# Tuning a nanobody against a VOC family protein

An aspartate juts from an alanine-rich helix of our target, a VOC family protein from Actinomycetes, placing a negative charge among small, greasy side chains. A nanobody modelled against this site was mutated step by step, each variant built on the running best. Every structure and binding effect described here was computed, not measured.

Target sequence: MSCPNGGEDAARAFYGGVLGLPEVAKPPELAAGGGCWFRAERAGLTIELHVGVEPDFAPAGKAHPAFLVDDVDAVAADCSAAGFPVTWDGRFPGYCRFHTADGNGNRVEILQVDGSVSPPAAPSAPSVPVR

Starting nanobody: QVQLVESGGGVVQAGGSLRLSCAASGSLDNIRAMAWYRQAPGNVRRLVAAISAENGASNYEDSVRGRFTISRDNAENTVSLQMNSLKPEDTAIYYCNVTTRDGGFLSYSRSWGQGTQVTVSS

Co-folded model of the target and the binder:
């Protein structure tokens, strides 16, 4: 991932804040270049996200990471409440998904395996465990 | 786990006001967002307003913007919805909702209140 100069705090708000991806220190040899790094462990896998500063930054038009999650509606609720965009679509068979953007305009996809989630029609759908 | 208790619903004439309140208890350290949803008869539950625990920002459905105000009292662990200029189309069951992340990276859960009826007569 990339950000503009000074875009690190916006990246922290999204990846650290909304996604809950812990920030890790860059090696001292690389710290002078700016940016911020994140790392999480899940199900025996290590995931790292490196956000680098690009002086002429522009978000990619199509290239983006995707995260497969257990509750896509909960992630959407956090994103929306925090002021990040939530754009649902039904084009991916077998998945319920939305696109968002990090604090620097980079596209990010959040998806869940379809079968237990509500379509984007309502927040009250079967994904609501009001039992 | 978060437990939610709603109050403040009732019957009111069009143009009137109500204030809904939601008390949260249990495991409150991992709250990401608190919200109000509503469900009219025969319809799906829809977001009305949300407030972020991250930055305090609030977000509203277009039909209530400027009439409703969501607020959070962290000391009392409550979220409130001040509803002004009420219309018959605001008639619904209103539900409090809390989103938490307590298992780390992308480990979300949601909790719901029991619902409180708001009825706006013309």
């Amino acid at each position: 991932m990339s950000c503009p100069n000074g875009g690190e705090d916006a990246a922290r708000a999204f990846y650290g804040g909304v996604l809950g991806l812990p920030e890790v220190a860059k090696p001292p040899e690389l710290a002078a270049g700016g940016g911020c790094w994140f790392r999480a462990e899940r199900a025996g896998l290590t995931i790292e996200l490196h956000v680098g500063v690009e002086p002429d930054f522009a978000p990619a038009g199509k290239a983006h990471p995707a995260f497969l999650v257990d509750d896509v509606d909960a992630v959407a609720a956090d994103c929306s409440a925090a002021g990040f965009p939530v754009t649902w679509d039904g084009r991916f068979p077998g998945y319920c998904r939305f696109h968002t953007a990090d604090g620097n305009g980079n596209r990010v996809e959040i998806l869940q395996v379809d079968g237990s989630v509500s379509p984007p029609a309502a927040p009250s759908a079967p994904s609501v465990p009001v039992r | 786990q978060v437990q939610l208790v709603e109050s403040g619903g009732g019957v009111v004439q069009a143009g009137g006001s109500l204030r809904l309140s939601c008390a949260a208890s249990g495991s409150l350290d991992n709250i990401r967002a608190m919200a109000w949803y509503r469900q009219a008869p025969g319809n799906v539950r829809r977001l009305v307003a949300a407030i972020s625990a991250e930055n305090g920002a609030s977000n509203y459905e277009d039909s209530v913007r400027g009439r409703f105000t969501i607020s959070r009292d962290n000391a009392e662990n409550t979220v409130s919805l001040q509803m002004n200029s009420l219309k018959p189309e605001d008639t619904a069951i209103y539900y409090c909702n809390v989103t938490t992340r307590d298992g780390g990276f992308l480990s979300y859960s949601r909790s719901w209140g029991q619902g409180t009826q708001v009825t706006v007569s013309s």

Residues are numbered sequentially along each chain, not by an antibody scheme. That aspartate, the target's Asp78, began with salt bridges to the binder's Arg32 and Arg101 and a hydrogen bond to its Tyr108. Nearby, Phe105 and Leu106 of the binder's CDR3 loop lay against the target's Leu19 and Phe67.

## Arg101 to Lys

Mutating Arg101 to Lys was predicted to diminish binding sharply. Besides pairing with the target's Asp78, the arginine had hydrogen-bonded to the backbone of Gly17 and Val18 and rested against Leu19 and Gly20. The variant could not be placed reliably. Lysine keeps the charge, but its shorter reach and smaller head may have spanned these partners poorly in this pose.

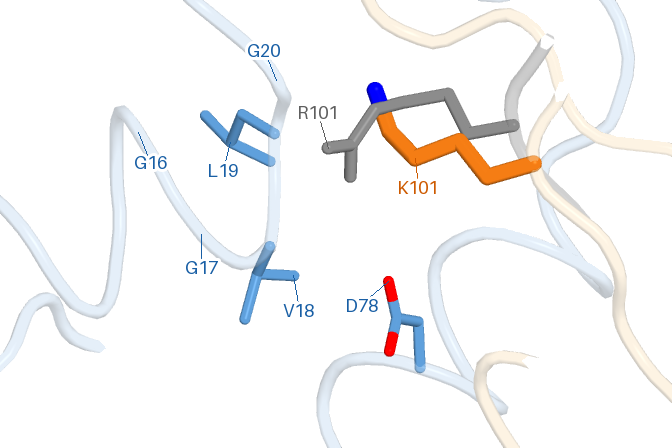
Arg101 to Lys, with the old side chain gray, the new one orange, and target residues including Gly17, Val18 and Asp78 blue. Dashes in these pictures mark polar contacts in a single prediction; the text counts only contacts that most of the models share.

## Gly103 to Pro

Predicted affinity fell steeply with Gly103 to Pro. The glycine had no lasting contact with the target, so contacts do not explain why the pose became uncertain. Proline restricts the backbone and may have distorted CDR3.

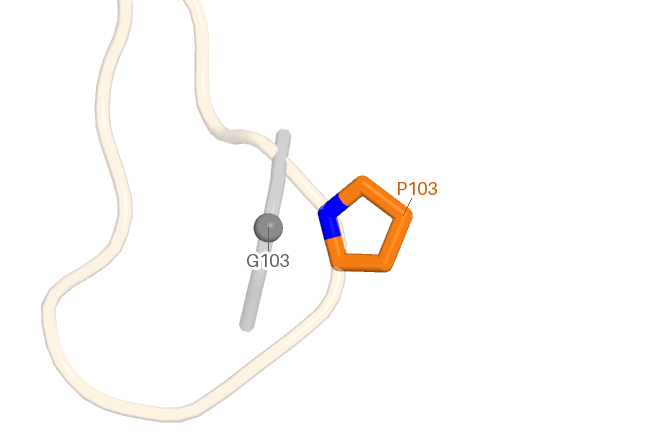
Gly103 to Pro, with no target residue near enough to draw.

## Phe105 to Tyr and Arg110 to Lys

Phe105 to Tyr with Arg110 to Lys came out far behind in the prediction. The phenylalanine had nestled among the target's Leu19, Gly20, Leu21, Ala40 and Phe67, while the arginine formed salt bridges with Asp71 and Asp73. No dependable pose emerged. A hydroxyl may be unwelcome in that greasy patch, though either mutation could be responsible.

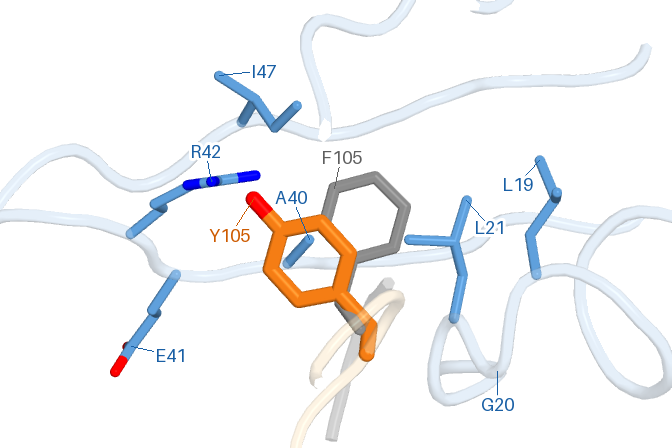
Phe105 to Tyr beside the target's Leu19, Leu21, Ala40 and Ile47.

## Ile51 to Val and Arg101 to Thr

Together, Ile51 to Val and Arg101 to Thr were predicted to diminish binding greatly. The isoleucine had only grazed the target's Ala81, whereas the arginine linked Gly17 and Val18 to Asp78. Threonine is probably too short for that job, but the unresolved pose leaves the cause open.

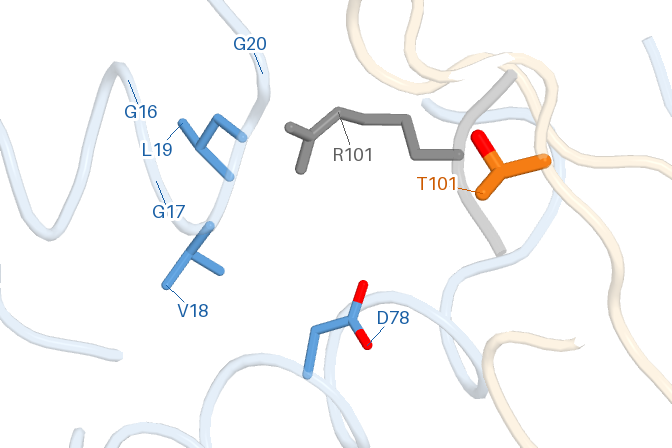
Arg101 to Thr near the target's Gly17, Val18 and Asp78.

## Thr99 to Val

Predicted affinity rose with Thr99 to Val, and this variant became the running best. Both side chains, in CDR3, sat against the target's Ala74. Valine has nearly threonine's shape, with a methyl in place of the hydroxyl, so it plausibly made a better partner for the nonpolar alanine.

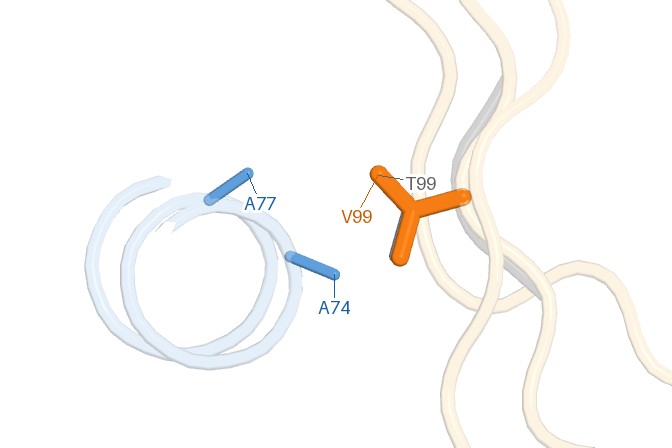
Thr99 to Val beside the target's Ala74 and Ala77.

## Phe105 to Gly and Tyr108 to Phe

Combining Phe105 to Gly with Tyr108 to Phe sent predicted affinity far below the new running best. The first removed the ring from the target's hydrophobic patch, where its contacts now included Ile47. The second removed the hydroxyl that had bonded to the target's Asp78 and Val18 backbone. Either loss might account for the lack of a convincing pose.

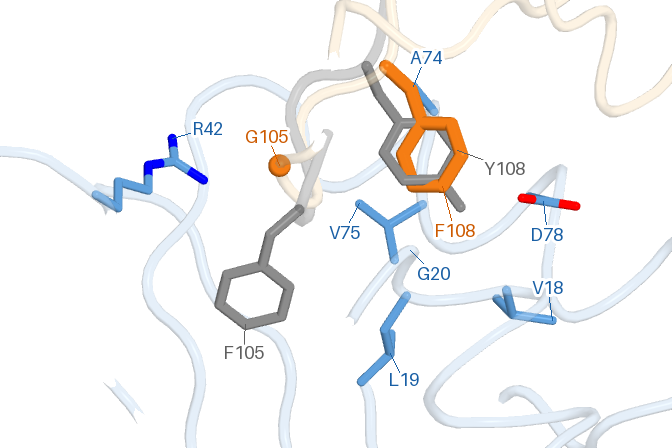
Phe105 to Gly and Tyr108 to Phe, laid onto the earlier pose, with the target's Val18, Leu19, Arg42 and Asp78.

## Arg101 to Lys alongside Val99

With Val99 in the binder, Arg101 to Lys came out far behind in the prediction. Here the arginine still bonded to the backbone of the target's Gly17 and Val18, but lacked the salt bridge to Asp78. The lysine variant again had no reliable placement, suggesting that charge alone was insufficient in this arrangement.

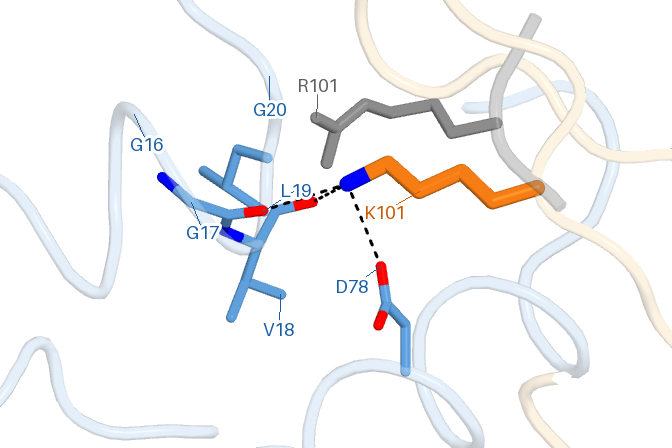
Arg101 to Lys near the target's Gly17, Val18, Leu19 and Asp78.

## Ser52 to Tyr

Ser52 to Tyr was predicted to diminish binding heavily. This CDR2 serine had fitted against the target's Ala81 and Ala82; tyrosine met Ala77 instead, and the binder shifted. Its Glu54 gained contact with the target's Ala81, and its Arg101 a bond to the Leu19 backbone. However, the binder's Arg32, Asn55 and Asn59 lost their hydrogen bonds to the target's backbone. The ring was probably too bulky to sit so near the helix.

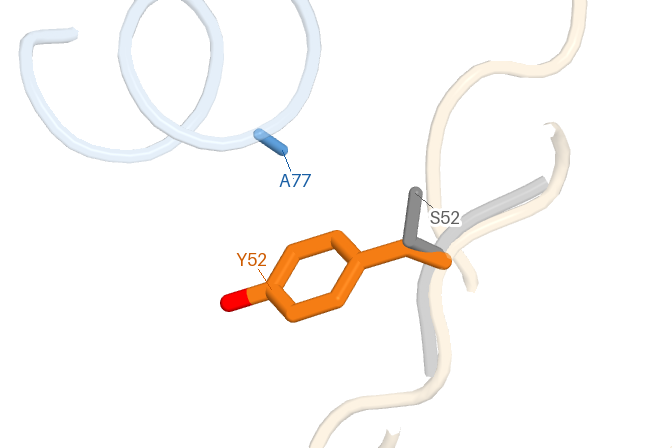
Ser52 to Tyr beside the target's Ala77, with the old binder laid onto the new pose.

## Asn59 to Asp and Tyr108 to Arg

A large fall in predicted affinity followed Asn59 to Asp with Tyr108 to Arg. The asparagine had bonded to the backbone of the target's Ser80, and the tyrosine had lain along Ala74, Val75 and Asp78. Aspartate lacks asparagine's hydrogen-bond donor, and arginine brings charge to a partly nonpolar surface. Either could have left the pose unsettled.

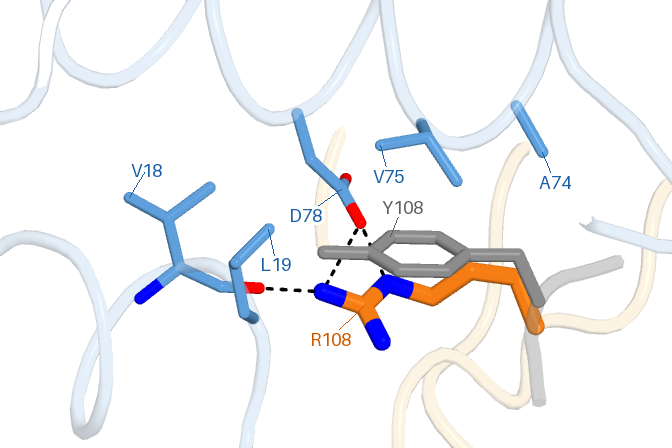
Tyr108 to Arg among the target's Val18, Ala74, Val75 and Asp78.

## Val99 to Ala and Phe105 to Trp

The prediction put Val99 to Ala with Phe105 to Trp far behind, without a trustworthy pose. Alanine offers less surface to the target's Ala74, while tryptophan may overfill the space by Leu19, Ile47 and Phe67. These effects could not be separated.

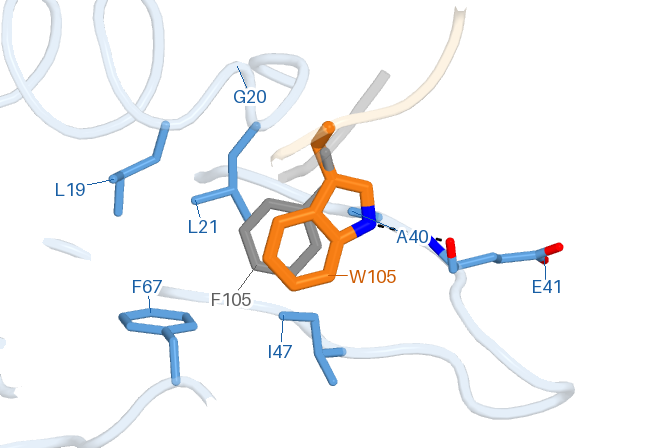
Phe105 to Trp among the target's Leu19, Leu21, Ile47 and Phe67.

## Arg32 to Tyr and Asn55 to Ile

Predicted affinity dropped sharply with Arg32 to Tyr and Asn55 to Ile. The CDR1 arginine had joined the target's Asp78 to its Gly17 backbone, and the CDR2 asparagine had bonded to the backbone of Ala82. Tyrosine cannot make that salt bridge and isoleucine's side chain cannot hydrogen-bond, which may be why no clear pose formed.

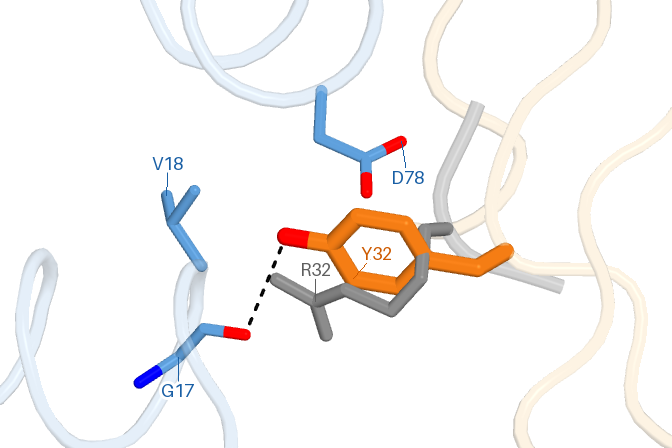
Arg32 to Tyr near the target's Gly17, Val18 and Asp78.

## Arg101 to Lys and Arg110 to Ser

Arg101 to Lys with Arg110 to Ser was predicted to boost binding, and both mutations joined Val99 in the running best. Lysine kept only the bond to the target's Val18 backbone. Serine replaced the salt bridges to the target's Asp71 and Asp73 with a hydrogen bond to Asp71. The binder shifted, losing its Asn55 bond to the target's Ala82, while its framework residues Tyr37 and Arg45 engaged Asp73 through a hydrogen bond and a salt bridge.

Only Ser110 separated this variant from the earlier one carrying Val99 and Lys101, so it made the difference in that setting. Perhaps the smaller residue let the framework approach. Whether lysine itself helped is unknown.

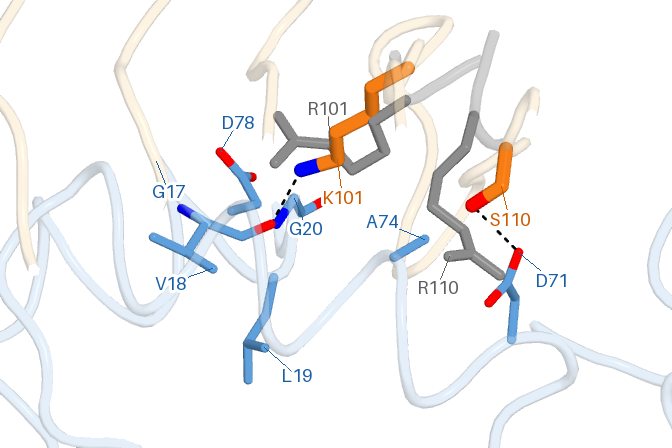
Arg101 to Lys and Arg110 to Ser with the target's Val18, Asp71, Ala74 and Asp78.

## Tyr108 to Val and Ser110 to Phe

Tyr108 to Val with Ser110 to Phe finished far behind in the prediction, and its placement was uncertain. The new side chains could not reproduce the hydrogen bonds to the target's Val18, Asp78 and Asp71. Renewed bulk at binder position 110 may also have obstructed the shifted pose, although neither mutation was tested alone.

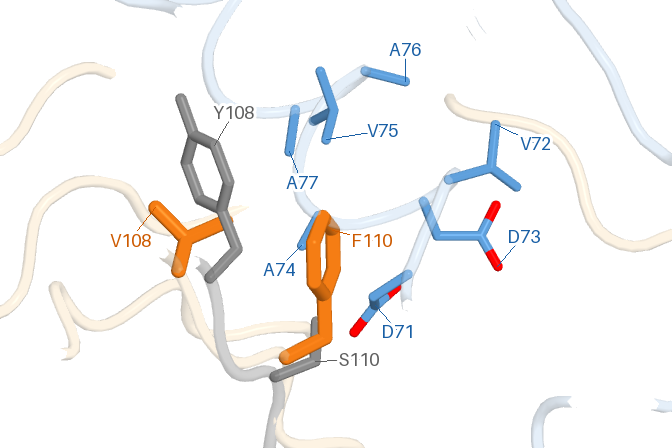
Tyr108 to Val and Ser110 to Phe, laid onto the earlier pose, with the target's Asp71 through Ala77.

## Tyr108 to Gly

Tyr108 to Gly left predicted affinity about level, and the running best stood. Glycine gave up the tyrosine's packing and hydrogen bonds, merely brushing the target's Asp71 and Ala74. Meanwhile, the binder's Lys101 gained a salt bridge to the target's Asp78 and a bond to the Gly17 backbone, and its Ser110 bonded to the Ala74 backbone. These gains may have compensated, so the earlier setbacks cannot simply be blamed on losing tyrosine.

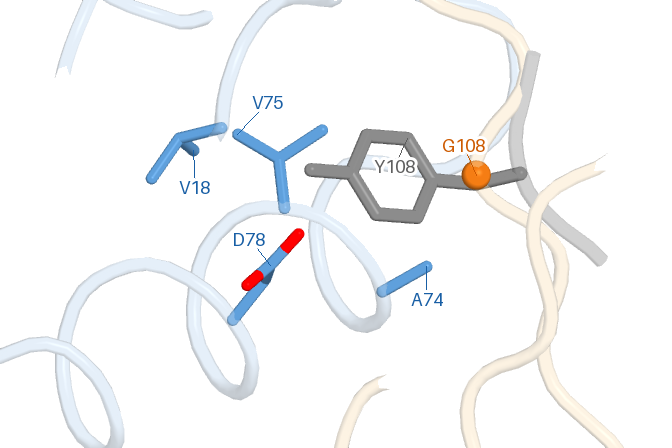
Tyr108 to Gly beside the target's Val18, Ala74, Val75 and Asp78.

## Ser52 to Ala and Ser58 to Ala

The prediction hardly moved with Ser52 to Ala and Ser58 to Ala, and neither was kept. The binder's Ala52 touched the target's Ala81 as serine had, while position 58 made no steady contact either way. The binder's Lys101 gained a bond to the target's Gly17 backbone, without evident benefit.

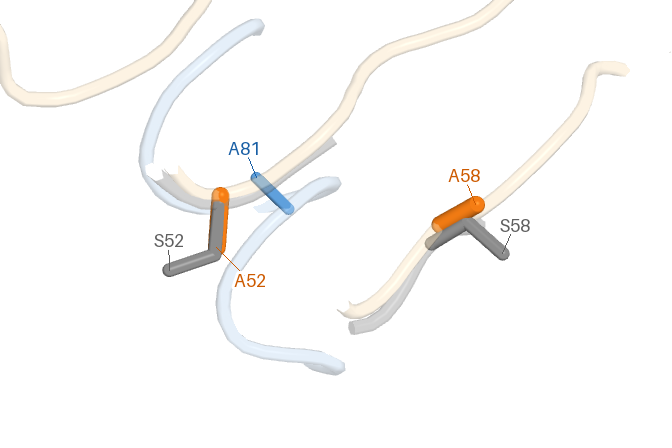
Ser52 to Ala and Ser58 to Ala with the target's Ala81.

## Ser52 to Ala and Glu54 to Ala

Ser52 to Ala with Glu54 to Ala came out roughly even in the prediction and was not carried forward. Contact with the target's Ala81 persisted, and binder position 54 had no stable partner before or after. Small size seemed to matter more at position 52 than a hydroxyl.

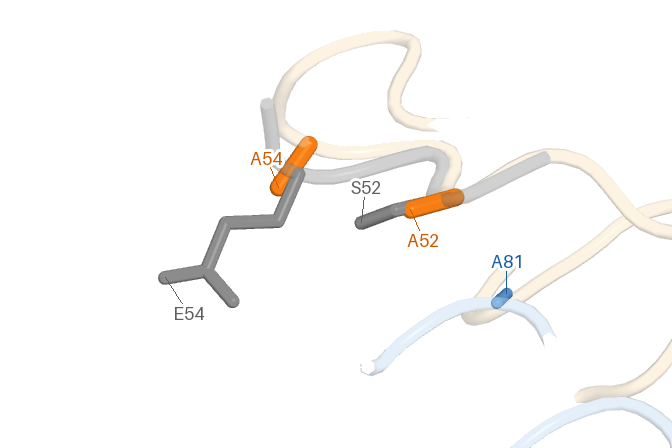
Ser52 to Ala and Glu54 to Ala with the target's Ala81.

## The resulting design

The overall best carried Thr99 to Val, Arg101 to Lys and Arg110 to Ser. It came out far ahead of the start in the prediction, with a confidently modelled interface.

Final nanobody: QVQLVESGGGVVQAGGSLRLSCAASGSLDNIRAMAWYRQAPGNVRRLVAAISAENGASNYEDSVRGRFTISRDNAENTVSLQMNSLKPEDTAIYYCNVVTKDGGFLSYSSSWGQGTQVTVSS

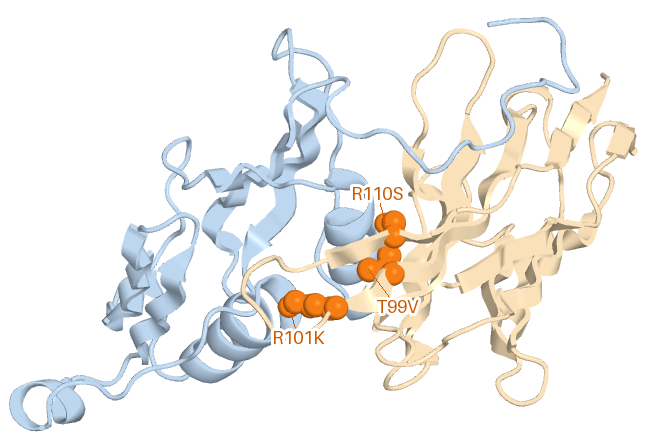
The whole final complex, with the target pale blue, the binder pale orange and the mutated side chains as orange spheres.

## What this target wants

The predictions favor nonpolar side chains facing the target's nonpolar surfaces: the binder's Val99 against Ala74, and its Phe105 and Leu106 against Leu19 and Phe67. Keeping the latter pair looks prudent, although Phe105 was only mutated alongside other residues and Leu106 never was.

Around these, the favored binder supplies positive charges and hydrogen bonds. Its Arg32 pairs with the target's Asp78, a long basic residue at 101 reaches the Val18 backbone, and its framework Tyr37 and Arg45 meet Asp73. The binder's Tyr108, though well connected, could give way to glycine in the final setting.

Small residues are favored at binder positions 52 (serine or alanine) and 110 (serine). The predictions argue against a bulky ring at 52, proline at 103, and lysine at 101 while arginine remains at 110.